# Substitutions in an antibody Fv against a KOW domain-containing protein

Target, a KOW domain-containing protein (residues carry no prefix): MNNQSNPQLGQLVKIRKGRNADQAAVIVAIADSKFVYIADGDKRKFDQPKKKNILHLELQPMISSEVVNSLNESGRVTNGKLRYAVHSFQESTNIQAEEKGD

Starting Fv (heavy chain H: and light chain L:, each numbered sequentially): VH: QVQLVQSGAEVKKPGASVKVSCKASGYISTGDQIHWVRQAPGQGLEWMGRISLILPLTKYAPRLQDRVTMTRDTSTSTVYMELSSLRSEDTAVYYCARTEDDTKLYWGQGTTVTVSS VL: DVVMTQSPLSLPVTLGQPASISCKSSQSLLNNNGDTLLNWFQQRPGQSPRRLIYWASNRASGVPDRFSGSGSGTDFTLKISRVEAEDVGVYYCMQSNPAPYTFGQGTRLEIK

Here is the predicted structure of the unmutated complex.
């Protein structure tokens, strides 16, 4: 079992298994100690986020300040900001993979 | 078609608590929020906080955060505002207001809370 | 907290004449999307508040076009081009960037 820290608003995640495995998303709400709501601004838009068990997610160190600021400001975040956060994460992951010589 | 219906007037003694309900009707999305705003007699408006109708997202005004609790029942589309340790200066009309996005805002009818000895 | 200062606090107006209400904020209300989060509300006697203007200058649905908002940064104005009897009430500006959201003291509009 992964001993990940507590999930945070605006945190990037990857889905561990299933049809959506390895897809990235952003935590937009924390329900309780076991569940969060995630969205990516595309397949899972902010108006229909998915409730996910934290054990089904791989928490990433990246936290989107734009998503956090939007949620704190208004309780909402645009799908464009969600897509930007996911895209930025995917770009950083690709750069790290290239640096490892693959 | 969108309506907010609040619970009825309350008379309370100092030190008690009050819990006001606000029921939303119509279509509800994850971006919908209920704000609580109060108005003491002859005074202006004070924002108390907001709560999402669907997501577990709540923000309280710092001046009230030690005494206010906002909760919701998603099965009935109802939010509640509870204010504890009531004082005479908490006498006010308490409004709920629903935002769906930045362009739409609806107000409840108001709930009068009177705190008197 | 952001302080919202309205002037005048009392505004007697002759029917059919224009009215103007000023609102100043203690800091810029521009958010990171480029929107200015300033609202104007009307509260008629005995009624709940009603939003007239959002984002400083956008008229809310159902609000007559004699109401207009303007301003940016920290200085804002609500104008009524021709005051009507139903315009009697108290007008509030409110900022929603950042929380806690704060209101001006209110401007009481009366027909003289």
């Amino acid at each position: 079992m992964n001993n990940q820290s507590n999930p945070q608003l605006g945190q990037l995640v990857k889905i561990r298994k299933g049809r959506n495995a390895d897809q990235a998303a952003v935590i937009v709400a924390i329900a309780d100690s076991k569940f969060v709501y995630i969205a990516d601004g595309d397949k899972r838009k902010f108006d229909q986020p998915k409730k996910k068990n934290i054990l089904h997610l791989e928490l990433q160190p990246m936290i989107s300040s734009e998503v956090v600021n939007s949620l704190n400001e208004s309780g909402r975040v645009t799908n464009g900001k969600l897509r930007y956060a996911v895209h930025s994460f995917q770009e950083s992951t690709n750069i790290q993979a290239e640096e490892k010589g693959d | 078609q969108v309506q907010l219906v609040q619970s009825g007037a309350e008379v309370k003694k100092p030190g008690a608590s009050v819990k006001v309900s606000c029921k939303a009707s119509g279509y509800i999305s994850t971006g919908d929020q209920i704000h609580w705003v109060r108005q003491a007699p002859g005074q202006g408006l004070e924002w108390m906080g907001r709560i999402s109708l669907i997501l577990p997202l709540t923000k309280y005004a710092p001046r009230l955060q030690d005494r206010v609790t906002m909760t919701r029942d998603t099965s009935t589309s109802t939010v509640y505002m509870e204010l504890s340790s009531l004082r005479s200066e908490d006498t006010a009309v308490y409004y709920c207001a629903r935002t769906e996005d930045d362009t739409k805002l609806y107000w409840g009818q108001g709930t009068t809370v009177t705190v008197s000895s | 907290d952001v302080v919202m200062t309205q002037s005048p606090l009392s505004l007697p107006v002759t029917l059919g004449q224009p009215a103007s209400i000023s609102c100043k904020s203690s800091q810029s209300l521009l958010n990171n999307n480029g929107d200015t989060l300033l609202n104007w509300f009307q509260q008629r006697p005995g009624q709940s508040p009603r939003r007239l203007i959002y984002w400083a200058s956008n008229r809310a649905s159902g609000v007559p076009d004699r109401f207009s908002g303007s301003g940016s940064g920290t200085d804002f104005t609500l104008k009524i081009s021709r005051v009507e009897a139903e315009d009697v009430g108290v007008y509030y500006c409110m900022q929603s960037n950042p929380a806690p959201y704060t209101f001006g003291q209110g401007t009481r509009l009366e027909i003289k």

All structures here are predicted, and every verdict on binding is computed from them rather than measured.

## Step 1: H:T30I

H:T30I, in CDR-H1, has a negative predicted effect relative to the starting design, which serves as the reference. H:Thr30 hydrogen-bonds to the backbone of Phe46 and Asp47 in a target loop and rests against Asp47 and Pro49. The isoleucine variant cannot be placed reliably, so its contacts are unknown. A larger side chain may fit poorly so close to the loop.

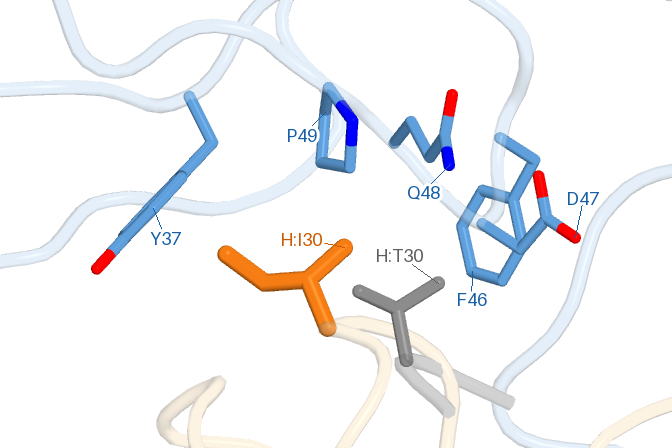
H:T30I with the old side chain in gray, the new one in orange, and target residues including Phe46, Asp47 and Pro49 in blue. These views use one predicted model apiece and draw its polar contacts as dashes; only those that persist from model to model count as bonds in the text.

## Step 2: H:D101L

The predicted effect of H:D101L, in CDR-H3, is neutral. Aspartate and leucine both only graze Arg76, which suggests that the charge here contributes little. The reference is unchanged.

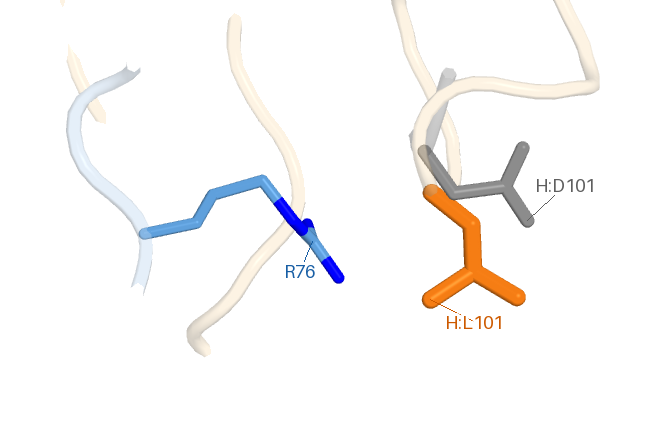
H:D101L beside target Arg76.

## Step 3: L:N33E

For L:N33E, in CDR-L1, the prediction is negative. L:Asn33 hydrogen-bonds to Lys81 on a target helix. Glutamate could in principle pair with lysine, but the variant yields no dependable model of the complex. Its extra length or its charge may be unsuitable, and asparagine stays.

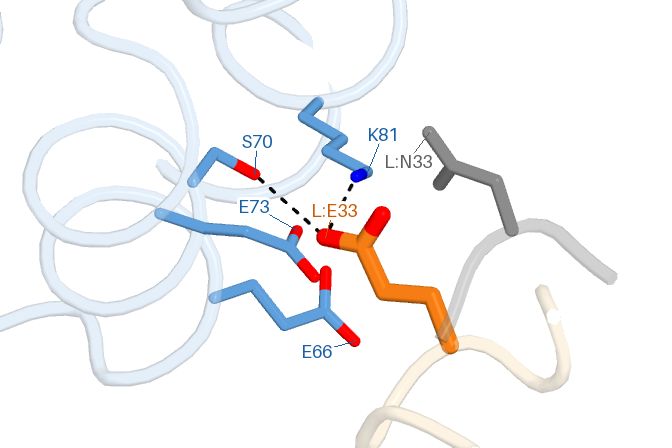
L:N33E with target Glu66, Ser70, Glu73 and Lys81.

## Step 4: H:T30W

H:T30W comes out negative in the prediction and is dropped. Threonine lies against the backbone of Phe46 and Asp47, whereas the tryptophan variant has no trustworthy placement. The indole ring is plausibly too bulky for such a close approach.

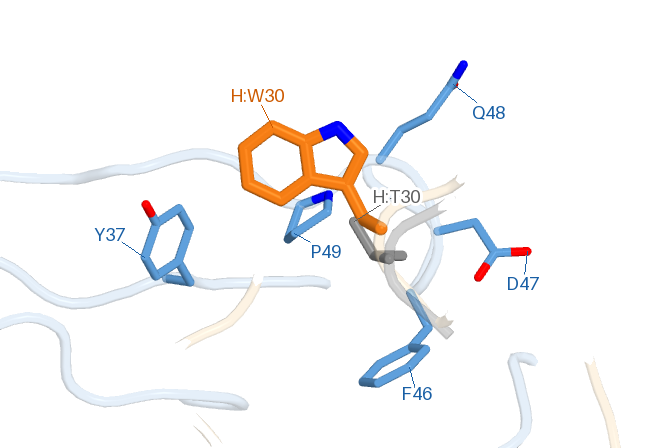
H:T30W with target Tyr37 and the loop from Phe46 to Pro49.

## Step 5: H:L57M

In CDR-H2, H:L57M is predicted to be neutral. Leucine lies against Leu9 and Ala29, while methionine keeps Ala29 and exchanges Leu9 for Gly75. This looks like an even trade between hydrophobic side chains of similar size, and the reference keeps leucine.

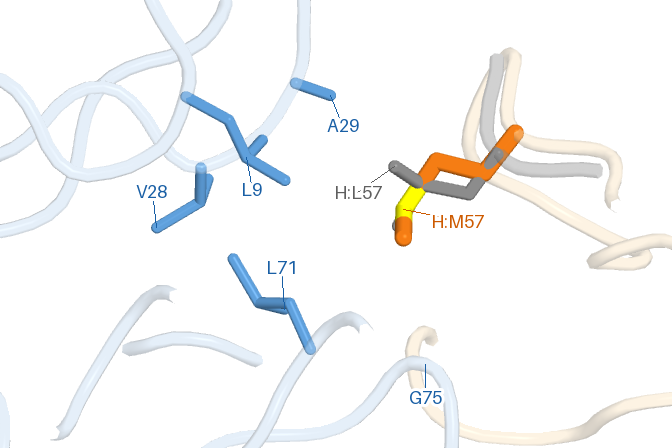
H:L57M among target residues including Leu9, Ala29 and Gly75.

## Step 6: L:N33D

L:N33D makes no appreciable predicted difference and is not adopted. The hydrogen bond to Lys81 becomes a salt bridge, with little change in side-chain shape. The cost of desolvating a carboxylate, or of placing it near the target's acidic residues, may cancel the added attraction.

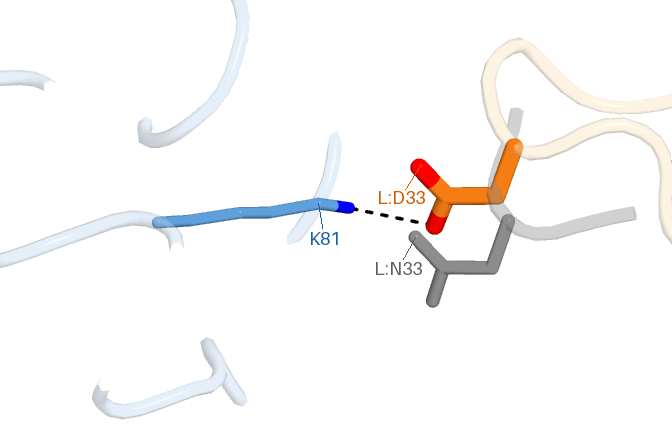
L:N33D beside target Lys81.

## Step 7: L:N32S

The predicted effect of L:N32S, in CDR-L1, is positive. Asparagine only brushes Asn69 and Glu73. Serine hydrogen-bonds to the helical residues Ser70, Glu73 and Lys81, and its backbone also bonds to Glu73 and Lys81. The shorter side chain probably lets the loop settle close enough for both hydroxyl and main chain to engage. This variant becomes the reference.

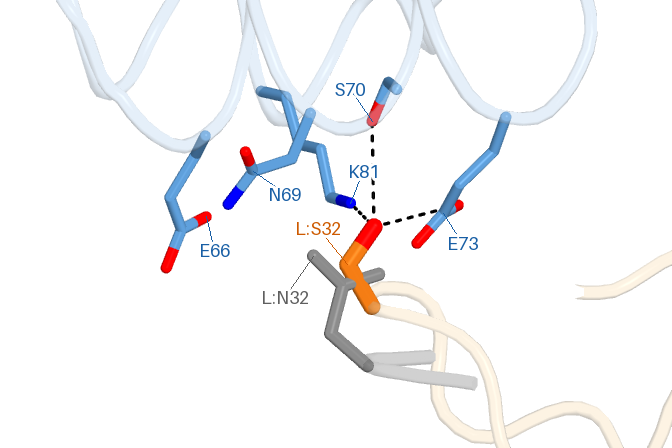
L:N32S with target Asn69, Ser70, Glu73 and Lys81.

## Step 8: L:S96R

L:S96R, in CDR-L3, gives a neutral prediction. Serine has only marginal contact with Glu73. Arginine brings a positive charge near Arg76, and L:Ser32 loses its hydrogen bonds to Glu73. Both changes look unfavorable, so the contacts do not explain the even result. The reference stands.

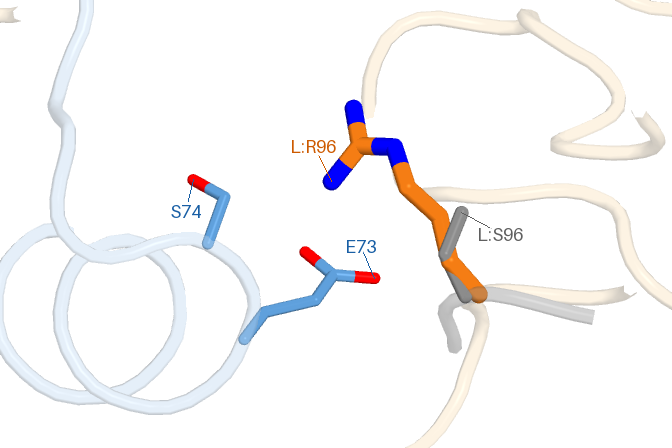
L:S96R with target Glu73 and Ser74.

## Step 9: H:D102Y

With H:D102Y, in CDR-H3, the predicted effect is negative. Aspartate forms a salt bridge with Arg76, whereas tyrosine merely skims Ser74, Arg76 and Thr78. H:Gln33 gains contact with Arg76, but H:Pro56 parts from Ile30, H:Leu57 parts from Gly75, and L:Ser32 loses its backbone bond to Glu73. The missing charge pair is the likeliest cause, and aspartate is retained.

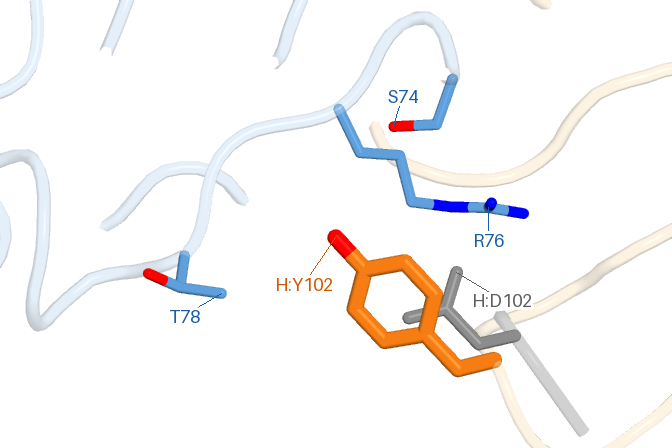
H:D102Y with target Ser74, Arg76 and Thr78.

## Step 10: H:T99A

H:T99A, also in CDR-H3, has a positive predicted effect. Threonine hydrogen-bonds to Arg76 through both side chain and backbone. Alanine keeps only the backbone bond, and H:Leu57 loses contact with Leu9. These losses do not account for the gain, although a smaller residue may leave Arg76 more room. The reference now carries L:N32S/H:T99A.

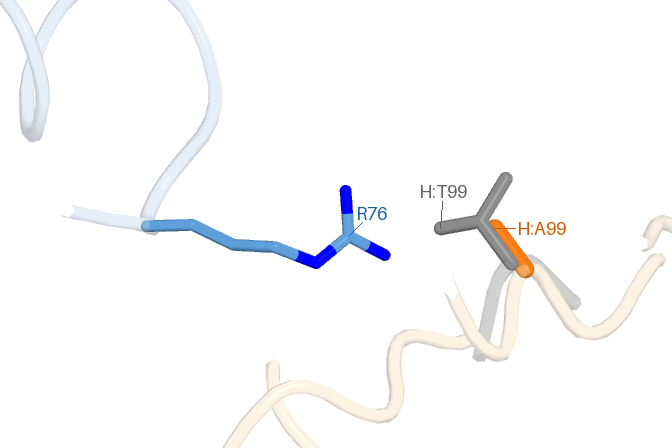
H:T99A beside target Arg76.

## Step 11: H:P56W

The prediction for H:P56W, in CDR-H2, is strongly negative. Proline sits against the strand residues Ala29, Ile30, Ala31 and Tyr37, of which tryptophan retains only Ala31 and Tyr37. H:Leu57 also leaves Ala29, and the Glu73 backbone bonds to H:Arg50 in place of L:Tyr101. The large ring, perhaps together with the loss of proline's rigidity, seems to disturb the fit against the strands. Proline stays.

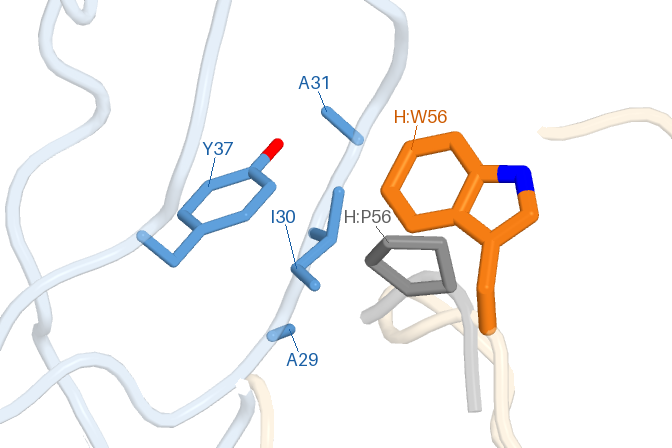
H:P56W with target Ala29, Ile30, Ala31 and Tyr37.

## Step 12: H:T30L

H:T30L has a large negative predicted effect and is set aside. In the current reference, threonine contacts Phe46, Asp47 and Pro49 and hydrogen-bonds to the Asp47 backbone. Leucine touches Asp47, Gln48 and Pro49 but makes no hydrogen bond. Its bulk may hold CDR-H1 away from the target's main chain.

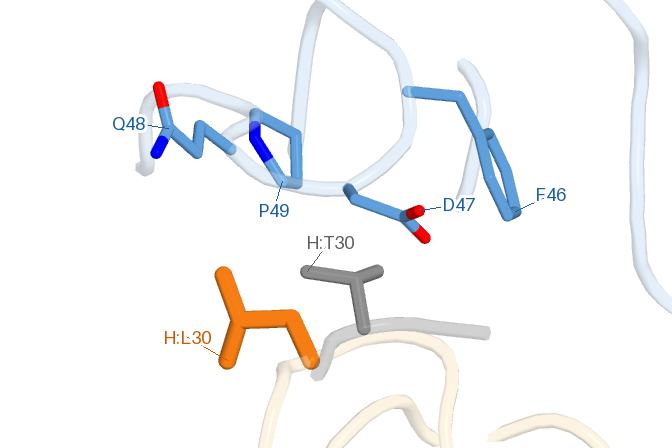
H:T30L with the target loop from Phe46 to Pro49.

## Step 13: L:Y101V

In CDR-L3, the computed effect of L:Y101V is negative. Tyrosine reaches the backbone of Glu73 with a hydrogen bond, while valine has no persistent contact with the target. Valine lacks a hydroxyl and is probably too short to span the gap, so the reference keeps tyrosine.

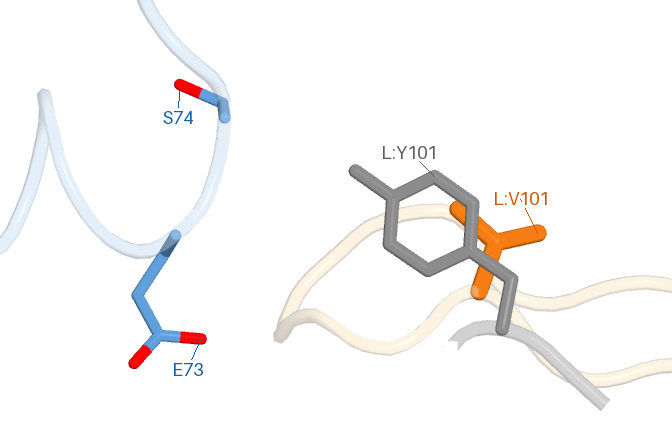
L:Y101V with target Glu73 and Ser74.

## Step 14: H:T30I

Repeated on the L:N32S/H:T99A reference, H:T30I again has a negative predicted effect and is discarded. This time isoleucine can be placed. It leans on Asp47 and Pro49, without threonine's Phe46 contact or bond to the Asp47 backbone. As with leucine, added bulk seems to prevent a close approach.

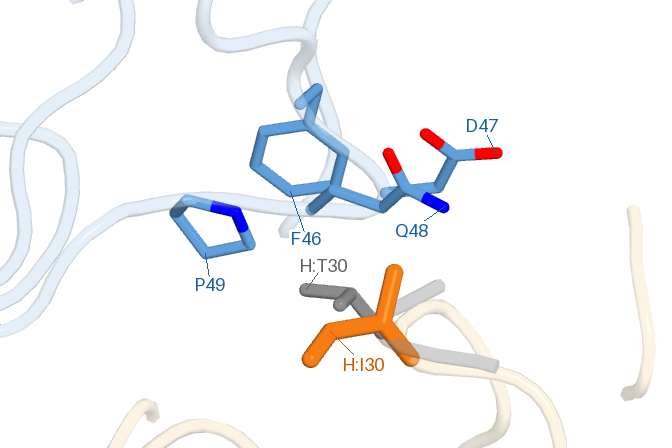
H:T30I with target Phe46, Asp47, Gln48 and Pro49.

## Step 15: H:Q33W

H:Q33W, in CDR-H1, is strongly negative in the prediction. Glutamine hydrogen-bonds to the backbone of Ser74, at the end of a target helix. No reliable arrangement emerges with tryptophan, so crowding and loss of that bond are only tentative explanations. Glutamine remains.

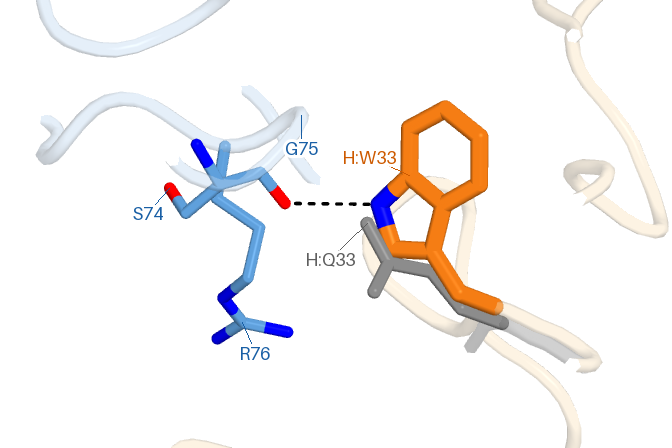
H:Q33W with target Ser74, Gly75 and Arg76.

## Step 16: H:T30A

For H:T30A, the predicted effect is positive. Alanine gives up the hydroxyl and the Phe46 contact but still nestles against Asp47 and Pro49, and its own backbone bonds to that of Asp47. Nearby, H:Tyr27 gains a hydrogen bond to Gln48 and H:Ser29 meets Asp47. L:Ser32 recovers a bond to Ser70 that had lapsed, while H:Pro56 loses Ala31.

Set beside isoleucine, leucine and tryptophan, this suggests that small size matters more here than the hydroxyl, because it lets the main chains pair. The reference becomes L:N32S/H:T99A/H:T30A.

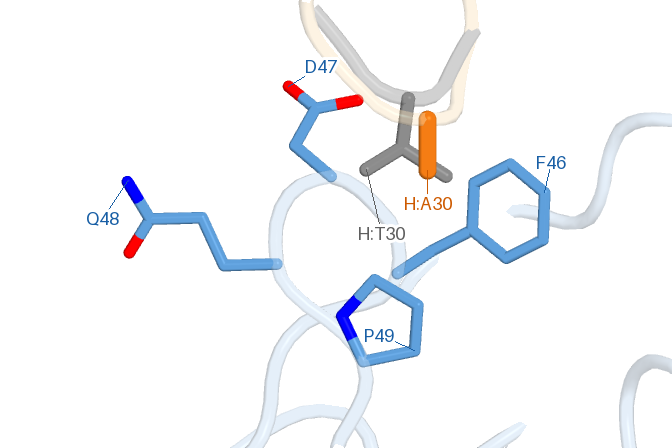
H:T30A with the target loop from Phe46 to Pro49.

## Step 17: L:N33D

On this reference, L:N33D has a negative predicted effect. Aspartate again turns the hydrogen bond to Lys81 into a salt bridge, but L:Ser32 loses its bond to Ser70 and its backbone bond to Lys81. In step 6, where the substitution is neutral, that serine is absent. The charge may therefore become costly once there is a neighboring network to disturb. Asparagine is kept.

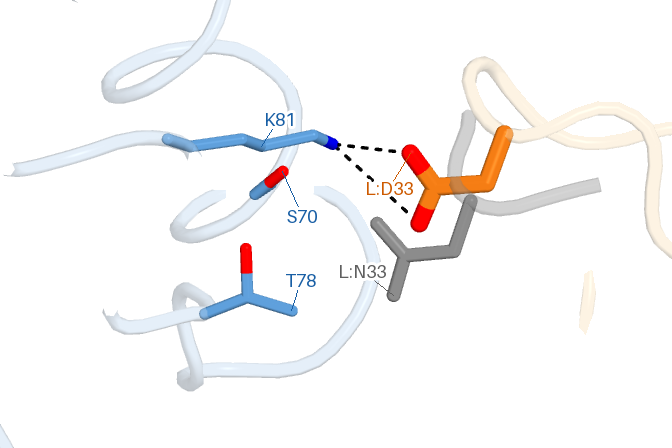
L:N33D with target Ser70, Thr78 and Lys81.

## Step 18: L:S32P

L:S32P gives a negative prediction and is not carried forward. Serine's hydrogen bonds to Ser70, Glu73 and Lys81 give way to a glancing contact with Glu73, and H:Arg50 loses its bond to the Ser74 backbone. Proline has neither a hydroxyl nor a backbone NH, which probably explains why it cannot sustain the network.

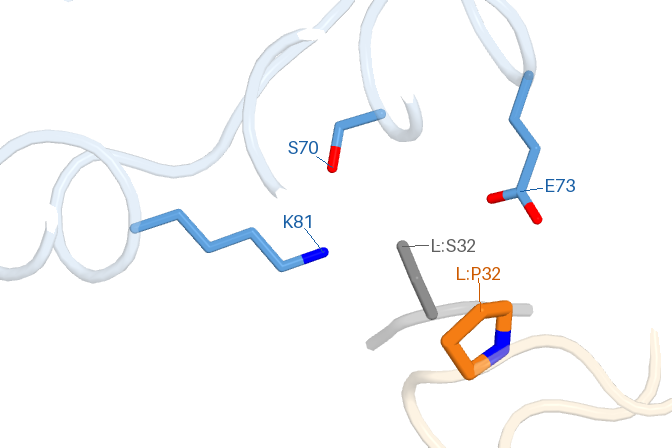
L:S32P with target Ser70, Glu73 and Lys81.

## The resulting design: H:T30A/H:T99A/L:N32S

The highest-ranked variant carries H:T30A/H:T99A/L:N32S. Relative to the start, the combined predicted effect is strongly positive, and the interface is modelled with confidence.

Its sequence: VH: QVQLVQSGAEVKKPGASVKVSCKASGYISAGDQIHWVRQAPGQGLEWMGRISLILPLTKYAPRLQDRVTMTRDTSTSTVYMELSSLRSEDTAVYYCARAEDDTKLYWGQGTTVTVSS VL: DVVMTQSPLSLPVTLGQPASISCKSSQSLLNSNGDTLLNWFQQRPGQSPRRLIYWASNRASGVPDRFSGSGSGTDFTLKISRVEAEDVGVYYCMQSNPAPYTFGQGTRLEIK

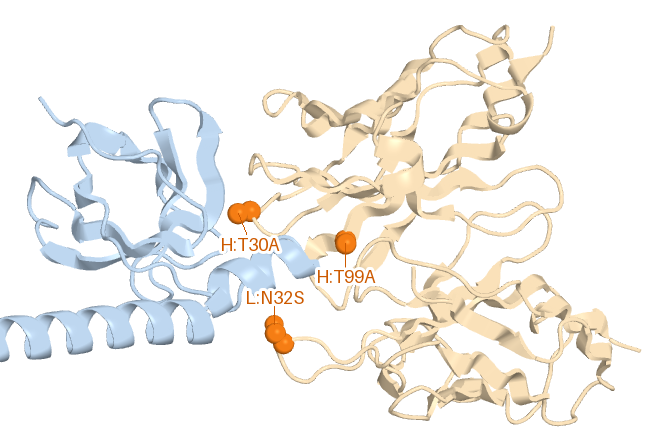
The whole final complex, with the target in pale blue, the binder in pale orange and the side chains of H:T30A/H:T99A/L:N32S as orange spheres.

## What this target wants from a binder

The predictions favor small side chains where the binder's backbone bonds to the target: H:Ala30 against Asp47, H:Ala99 against Arg76, and L:Ser32, whose hydroxyl adds to the network with Ser70, Glu73 and Lys81.

Around the helices and the Arg76 loop, they favor specific polar partners. H:Asp102 supplies a negative charge for Arg76, and L:Asn33 a neutral amide for Lys81. H:Gln33 and the unvaried H:Arg50 bond to the backbone in the stretch from Asn72 to Ser74. Tyrosine is preferred to valine at L:101, although its bond to Glu73 is not seen in the final model. On the strands, H:Leu55, H:Pro56 and H:Leu57 form a compact hydrophobic patch over Ala29 and Tyr37, with methionine tolerated at H:57.

The predictions argue against larger hydrophobic residues at H:30, tryptophan at H:33 or H:56, tyrosine at H:102, proline at L:32 and acidic residues at L:33. On this surface, a close fit that preserves backbone hydrogen bonds is expected to serve better than added bulk or an extra salt bridge to Lys81.